Interviewer: The target is cytochrome B5 from Corynebacterium, possibly a single domain of it: MPPNPNVGDATKLERTFTQEELSIIEDRTFTMEEVAEHNGADGKDAYVVVNDVVYDVSNIPSWVRGMHHGVKAGTDATDQFVNSTHDSKTLEKLTVVGGVEP

The starting binder is a nanobody, numbered sequentially rather than by an antibody scheme: EVQLVESGGGLVQPGGSLRLSCAASGFTSNRYTTAWFRQAPGKEREGVSGIRSSSGSTYYADSVKGRFTISSDNAKNTVYLQMNSLRPEDTAVYYCARTRNPAITTLDESQYLYWGKGTLVTVSS

Predicted structure:
Amino acid sequence: MPPNPNVGDATKLERTFTQEELSIIEDRTFTMEEVAEHNGADGKDAYVVVNDVVYDVSNIPSWVRGMHHGVKAGTDATDQFVNSTHDSKTLEKLTVVGGVEP
Amino acid sequence: EVQLVESGGGLVQPGGSLRLSCAASGFTSNRYTTAWFRQAPGKEREGVSGIRSSSGSTYYADSVKGRFTISSDNAKNTVYLQMNSLRPEDTAVYYCARTRNPAITTLDESQYLYWGKGTLVTVSS
Repeated sequence: MPPNPNVGDATKLERTFTQEELSIIEDRTFTMEEVAEHNGADGKDAYVVVNDVVYDVSNIPSWVRGMHHGVKAGTDATDQFVNSTHDSKTLEKLTVVGGVEP
Repeated sequence: EVQLVESGGGLVQPGGSLRLSCAASGFTSNRYTTAWFRQAPGKEREGVSGIRSSSGSTYYADSVKGRFTISSDNAKNTVYLQMNSLRPEDTAVYYCARTRNPAITTLDESQYLYWGKGTLVTVSS
């Protein structure tokens, strides 16, 4: 039994977005190649993808470097988020910068 | 250009079945959630069911679980709602709606950007 009920709970991927966030997701899409360019290296922003939404995590080092066992900027962190102790409210604090292009 | 068109509504007796269709056109992305909402006379619109195109994940309001089934045919760009064991309280205009991102609940209408005009379902003796 996990000590935190959030660990392994995929329903925490579901969240409500503000109207501004919905507009941003609709207006700007990223390929995974584009997301990877925002890898947190010197001079670059740090982006991660959770549940097909692209977040800017540049100001949150624990999400980029070493967050819950090595989540890297520029990648899809959906599985790592599900397996973390974080809940959907953690995602609500992040800056939405777009959606993922198929 | 972007369009959602519902069909399949009608008059049915209690215990009967209907299948609603939502045909989508003009969308350039395959990453979306499509959902059904309904509005009964004198009531607020409420979520019924949703389906996420990328994963096939489905969601249902408690009042319809076990009776309604949502499905999709991506080749036809169409989402279906199979409604079984219909009750008089299922009487409503049913709307198809779509958004291009995962909402915390697929049944929160504020999360949907695109809407059809609706199809009437009447369940009555």

Which part of the target are we discussing?

Designer: A surface running from L13 to T29, together with N51 to V53 and the end of the chain. It mixes acidic and hydrophobic side chains. All structures and binding outcomes here are computed, not measured.

Interviewer: The starting design has no reliable pose, so its CDR1 residue S29 has no known partner. Is there any binding benefit from S29→W?

Designer: None; it is a predicted liability. The pose stays uncertain, so contacts offer no explanation.

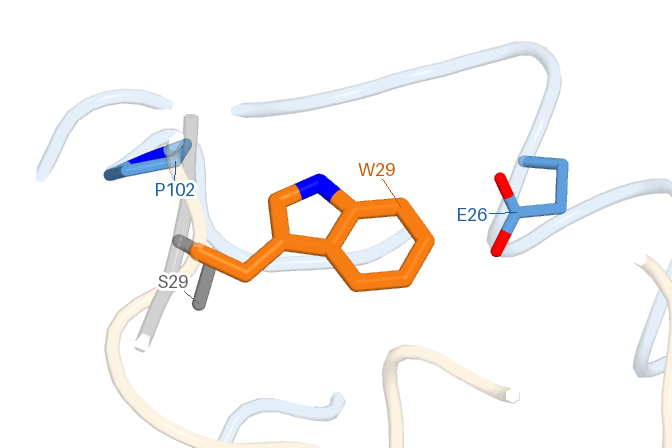
S29→W near target E26 and P102, with the old binder laid onto the new pose; old side chains are gray, new ones orange and target residues blue. Throughout, dashed lines are the polar contacts of just the one model drawn; the text follows the consensus of the predictions, so the two can differ.

Interviewer: Does S29→A, with L113→Y and Y114→T in CDR3, disrupt association? None of these positions has a dependable contact.

Designer: Yes, modelled association suffers. Again no clear pose emerges, and the mutations can't be judged separately. We keep the starting design.

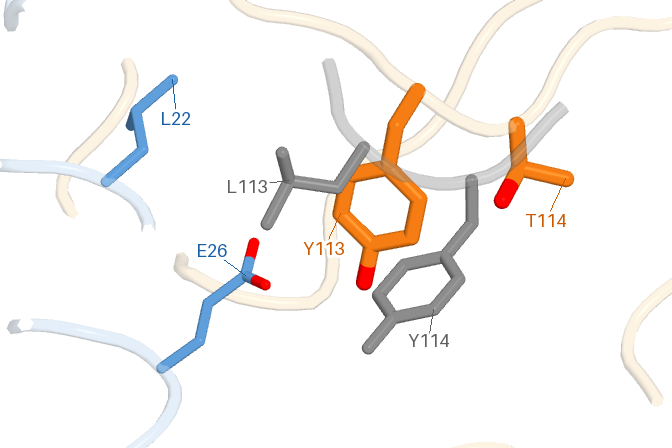
L113→Y and Y114→T with target L22 and E26.

Interviewer: T99, in CDR3, also lacks an established partner. Is T99→V deleterious?

Designer: No, it is predicted to be advantageous, and this candidate becomes the current lead. A pose now emerges, with V99 grazing target L22. Swapping a hydroxyl for a methyl may suit that leucine or settle the loop, since so light a contact explains little alone.

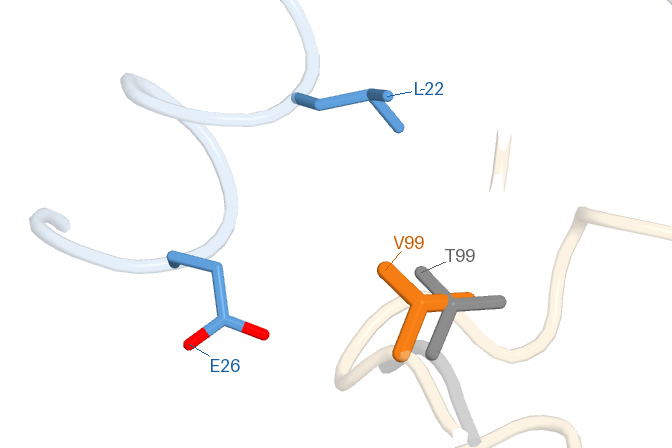
T99→V with target L22 and E26.

Interviewer: Binder L113 now rests against target L22, while binder Y114 lies against target E26 and hydrogen-bonds to it. True or false: L113→G with Y114→R weakens binding.

Designer: True, it is predicted to weaken, and the pose becomes unreliable. Glycine removes a hydrophobic side chain and adds flexibility, a plausible cause, though arginine may contribute.

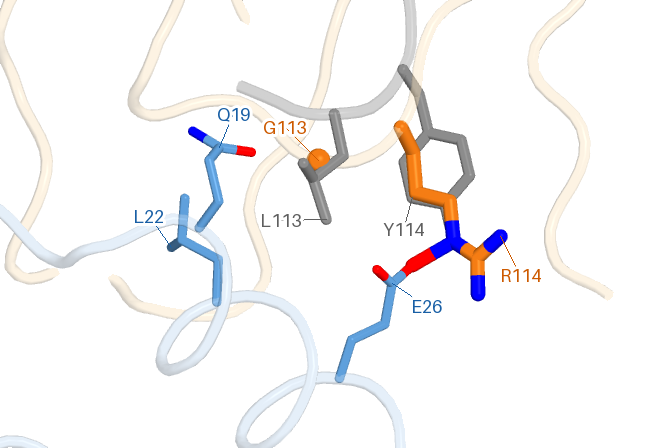
Y114→R and L113→G with target Q19, L22 and E26.

Interviewer: In CDR3, R100 forms a salt bridge with target E26, and T105 sits against target E14. Is the candidate with R100→Q and T105→K a stronger or weaker binder than the current lead?

Designer: Much stronger, by prediction, so both mutations carry forward. Q100 hydrogen-bonds to E26. K105 lies against target E14 and R15, and its backbone pairs with that of R15. In CDR2, R52 gives up a hydrogen bond to target N51 for a salt bridge with E14, and Y59 also engages E14. The binder seems better seated around that glutamate, but neither mutation can take sole credit.

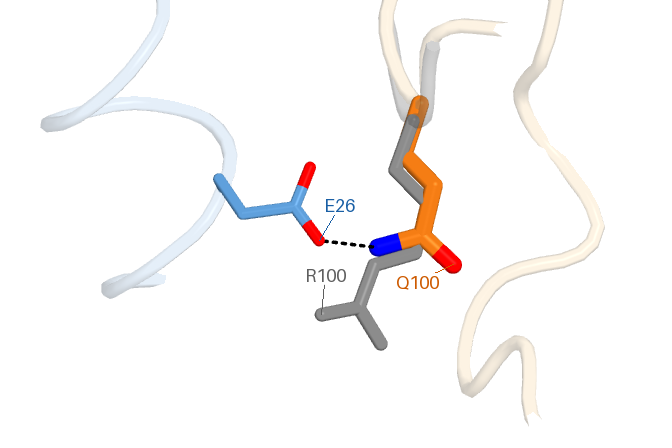
R100→Q with target E26.

Interviewer: Besides those R52 and K105 contacts, CDR3's N101 touches target F17. Do R52→N, N101→I and K105→S together make the binder stick better?

Designer: No, predicted binding is far worse, and the pose shifts. I101 reaches target F17, I25 and V53, but N52 offers E14 only a hydrogen bond, and S105 loses the backbone pairing with R15. Removing positive charge beside E14 probably outweighs the added packing.

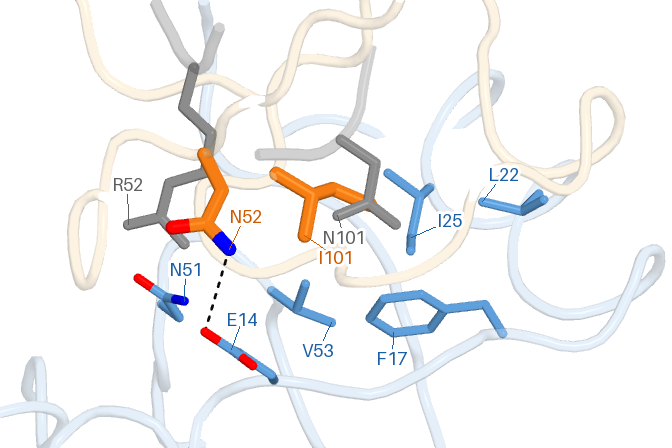
N101→I and R52→N with target E14, F17, L22, I25, N51 and V53.

Interviewer: R31, in CDR1, forms a salt bridge with target D52, and N101 still touches target F17. Any benefit from R31→K with N101→M?

Designer: None; the pair is a large predicted liability. K31 keeps the salt bridge, and M101 touches F17 and I25. However, binder A103 loses its backbone bond to target R15, and binder Q100 its bond to target E26. One of the new side chains may displace the loop.

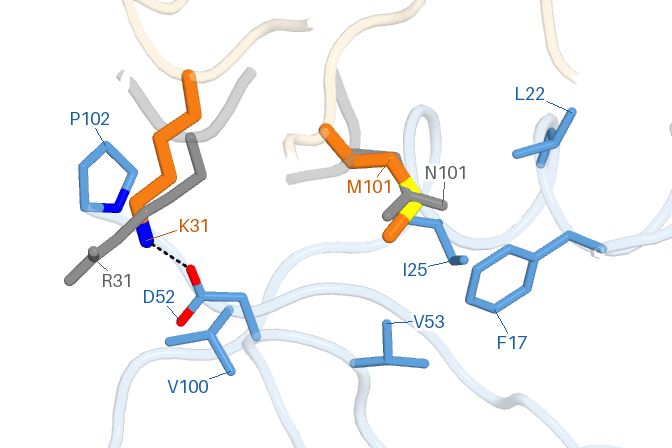
R31→K and N101→M with target F17, L22, I25, D52, V53, V100 and P102.

Interviewer: Along with that backbone bond, CDR3's A103 nestles against target F17 and N51. Does A103→G disrupt association?

Designer: Yes, in the model it does. The backbone bond survives, but the packing disappears, as does Q100's hydrogen bond to E26. Alanine's methyl probably fills a small space and steadies the loop.

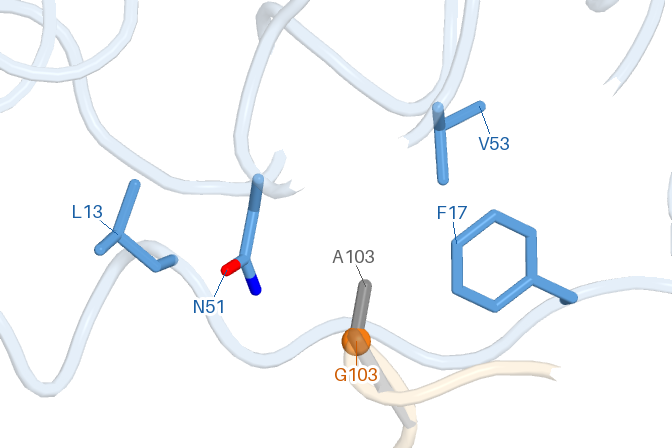
A103→G with target L13, F17, N51 and V53.

Interviewer: Binder P102 leans on target D52, and binder K105 on target E14 and R15. Q111, also in CDR3, touches target T16 and F17 and hydrogen-bonds to the F17 backbone. Is combining P102→F, K105→V and Q111→L deleterious?

Designer: Yes, severely so in the prediction, and no trustworthy pose remains. Leucine cannot make glutamine's side-chain hydrogen bonds, valine drops a charge, and phenylalanine adds bulk. Any of these could be responsible.

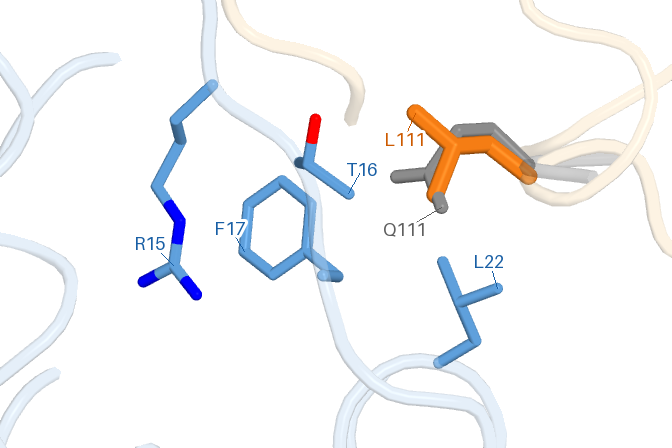
Q111→L with target R15, T16, F17 and L22, the variant laid onto the earlier design's pose.

Interviewer: Take binder R52 alone, with its salt bridge to target E14. True or false: R52→S weakens binding.

Designer: True, predicted binding becomes much weaker. S52 makes no lasting contact, and binder Y59 lets go of E14 too. This single mutation suggests that a long, positive side chain here anchors CDR2.

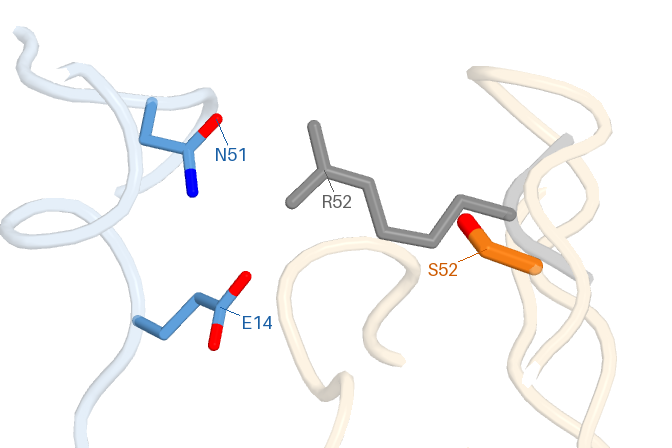
R52→S with target E14 and N51.

Interviewer: In CDR3, I104 packs against target F17, while T106 only brushes target E14. Do I104→T and T106→L give a stronger or weaker binder?

Designer: A far weaker one, by prediction. Both new residues keep the same partners, but Y59 loses E14, and Q100 its bond to E26. Threonine may cover the aromatic ring less well, though the contacts don't reveal which mutation matters.

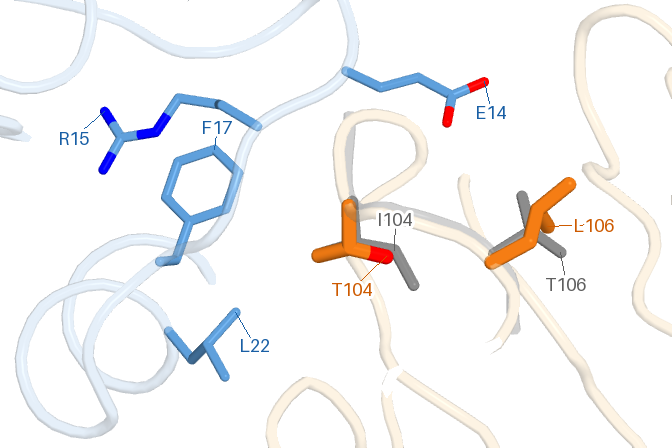
I104→T and T106→L with target E14, R15, F17 and L22.

Interviewer: Binder R31 pairs with target D52, and binder N101 and I104 both meet target F17. Does the combination of R31→I, N101→P and I104→T improve binding?

Designer: No, computed binding is much worse, with no dependable pose. Lost charge, a backbone constrained by proline and reduced hydrophobic surface are all possible causes. I104→T appears in both this setback and the previous one, but never alone.

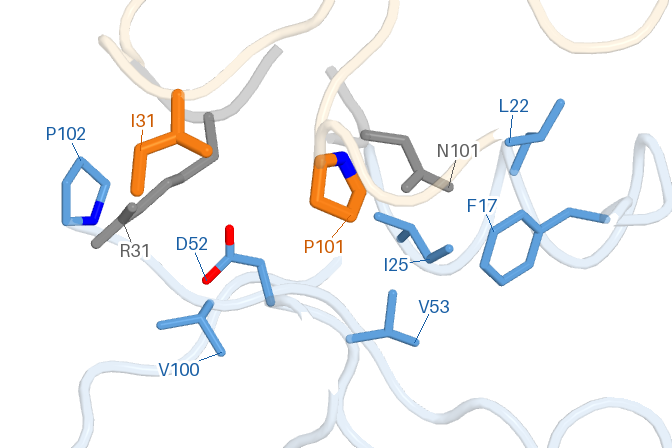
R31→I and N101→P with target F17, L22, I25, D52, V53, V100 and P102.

Interviewer: Binder P102 rests against target D52. Any benefit from P102→T?

Designer: Yes, a predicted benefit, and this is now the current lead. T102 hydrogen-bonds to D52, and Q100 gains packing against E26. A small hydroxyl-bearing residue plausibly suits the aspartate, and removing proline may also relax the loop.

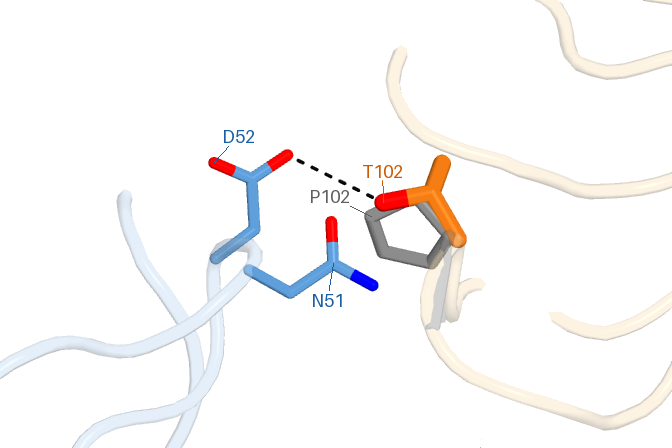
P102→T with target N51 and D52.

Interviewer: Binder R52 pairs with target E14, N101 touches target F17, and CDR3's D108 skims target T16. Do R52→K, N101→V and D108→V disrupt association?

Designer: No, modelled association improves, and all three carry forward. K52 preserves the salt bridge, V101 packs against target L22 and I25, and V108 still only skims T16. Binder K105 gains contact with T16, although the Q100 side chain and T102 lose their hydrogen bonds. Hydrophobic packing at 101 is a reasonable explanation, but no mutation is isolated.

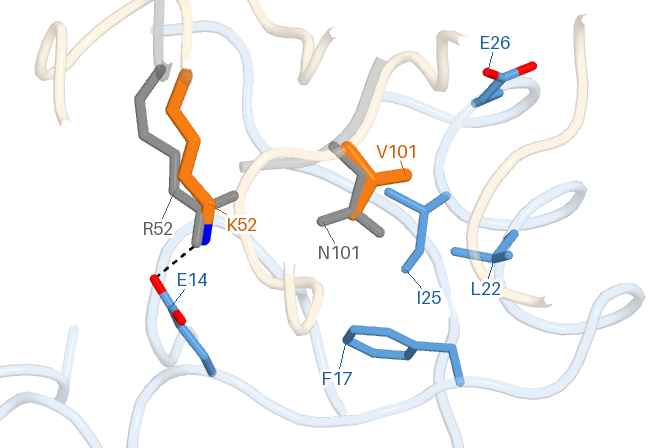
N101→V and R52→K with target E14, F17, L22, I25 and E26.

Interviewer: Binder L113 now lies against target Q19 and L22. Is L113→Y deleterious?

Designer: Yes, it is predicted to be. Tyrosine loses L22 and scarcely reaches Q19, while a hydrogen bond from binder Q100's backbone to E26 disappears. Leucine seems to fit this helix face better than a bulky ring, or than the earlier glycine.

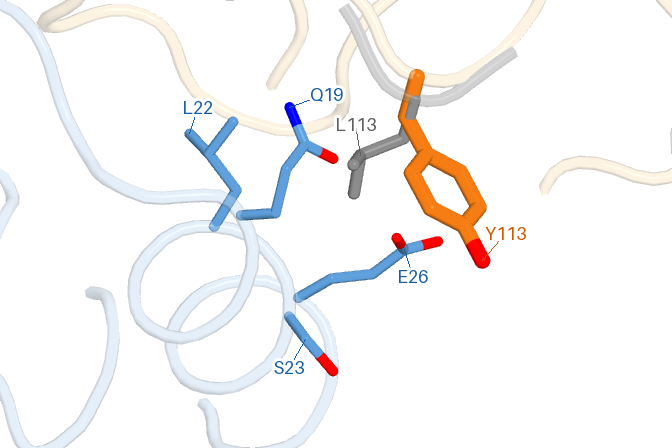
L113→Y with target Q19, L22, S23 and E26.

Interviewer: Binder V101 sits on target L22 and I25. True or false: V101→I weakens binding.

Designer: False; predicted binding barely shifts, so valine stays. Isoleucine keeps those contacts and also reaches target E26. There seems to be room for the extra carbon but no reward, which also suggests that the earlier setback involving I101 came from its companion mutations.

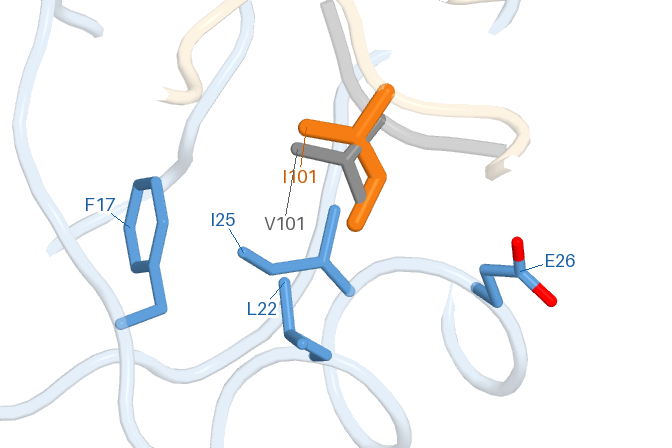
V101→I with target F17, L22, I25 and E26.

Interviewer: Binder Y114 packs against target E26 and hydrogen-bonds to it. Does Y114→S give a stronger or weaker binder?

Designer: Neither; it is expected to bind about equally, and tyrosine stays. Serine makes no stable contact, so the tyrosine's interactions appear dispensable here. That points toward position 113 in the earlier setbacks where both changed.

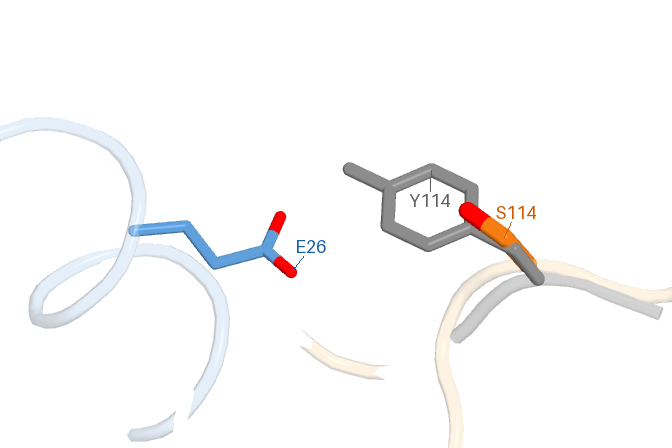
Y114→S with target E26.

Interviewer: Which design is best overall?

Designer: The one carrying R52→K, T99→V, R100→Q, N101→V, P102→T, T105→K and D108→V. It has a confident modelled interface and is predicted to bind far better than the start: EVQLVESGGGLVQPGGSLRLSCAASGFTSNRYTTAWFRQAPGKEREGVSGIKSSSGSTYYADSVKGRFTISSDNAKNTVYLQMNSLRPEDTAVYYCARVQVTAIKTLVESQYLYWGKGTLVTVSS

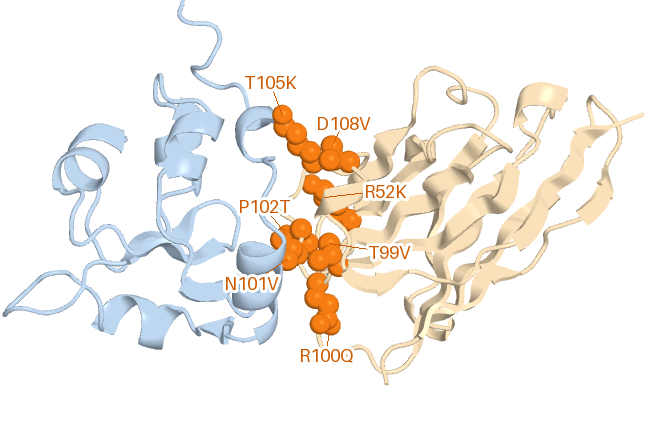
The whole final complex, with the target pale blue, the binder pale orange and side chains that differ from the start as orange spheres.

Interviewer: What does this target want from a binder?

Designer: The predictions favor a positive side chain, arginine or lysine, at binder position 52 to pair with target E14, supported by Y59 and K105. CDR3 carries most of the rest. Binder A103 and K105 pair backbones with target R15, while A103, I104 and Q111 surround target F17, with Q111 also bonding to its backbone.

On the target helix, they favor modest aliphatic side chains: binder V99 and L113 against L22, and valine or isoleucine at 101 against L22 and I25. Binder Q100 meets target E26, and threonine is preferred to proline at 102. Binder R31 ends up against the target's V100 and P102, though its value is never tested alone.

The predictions argue against short, neutral residues at 52, glycine at 103 and tyrosine at 113. They also caution against counting contacts, since extra reach at 101 gains nothing appreciable and losing the tyrosine at 114 costs next to nothing.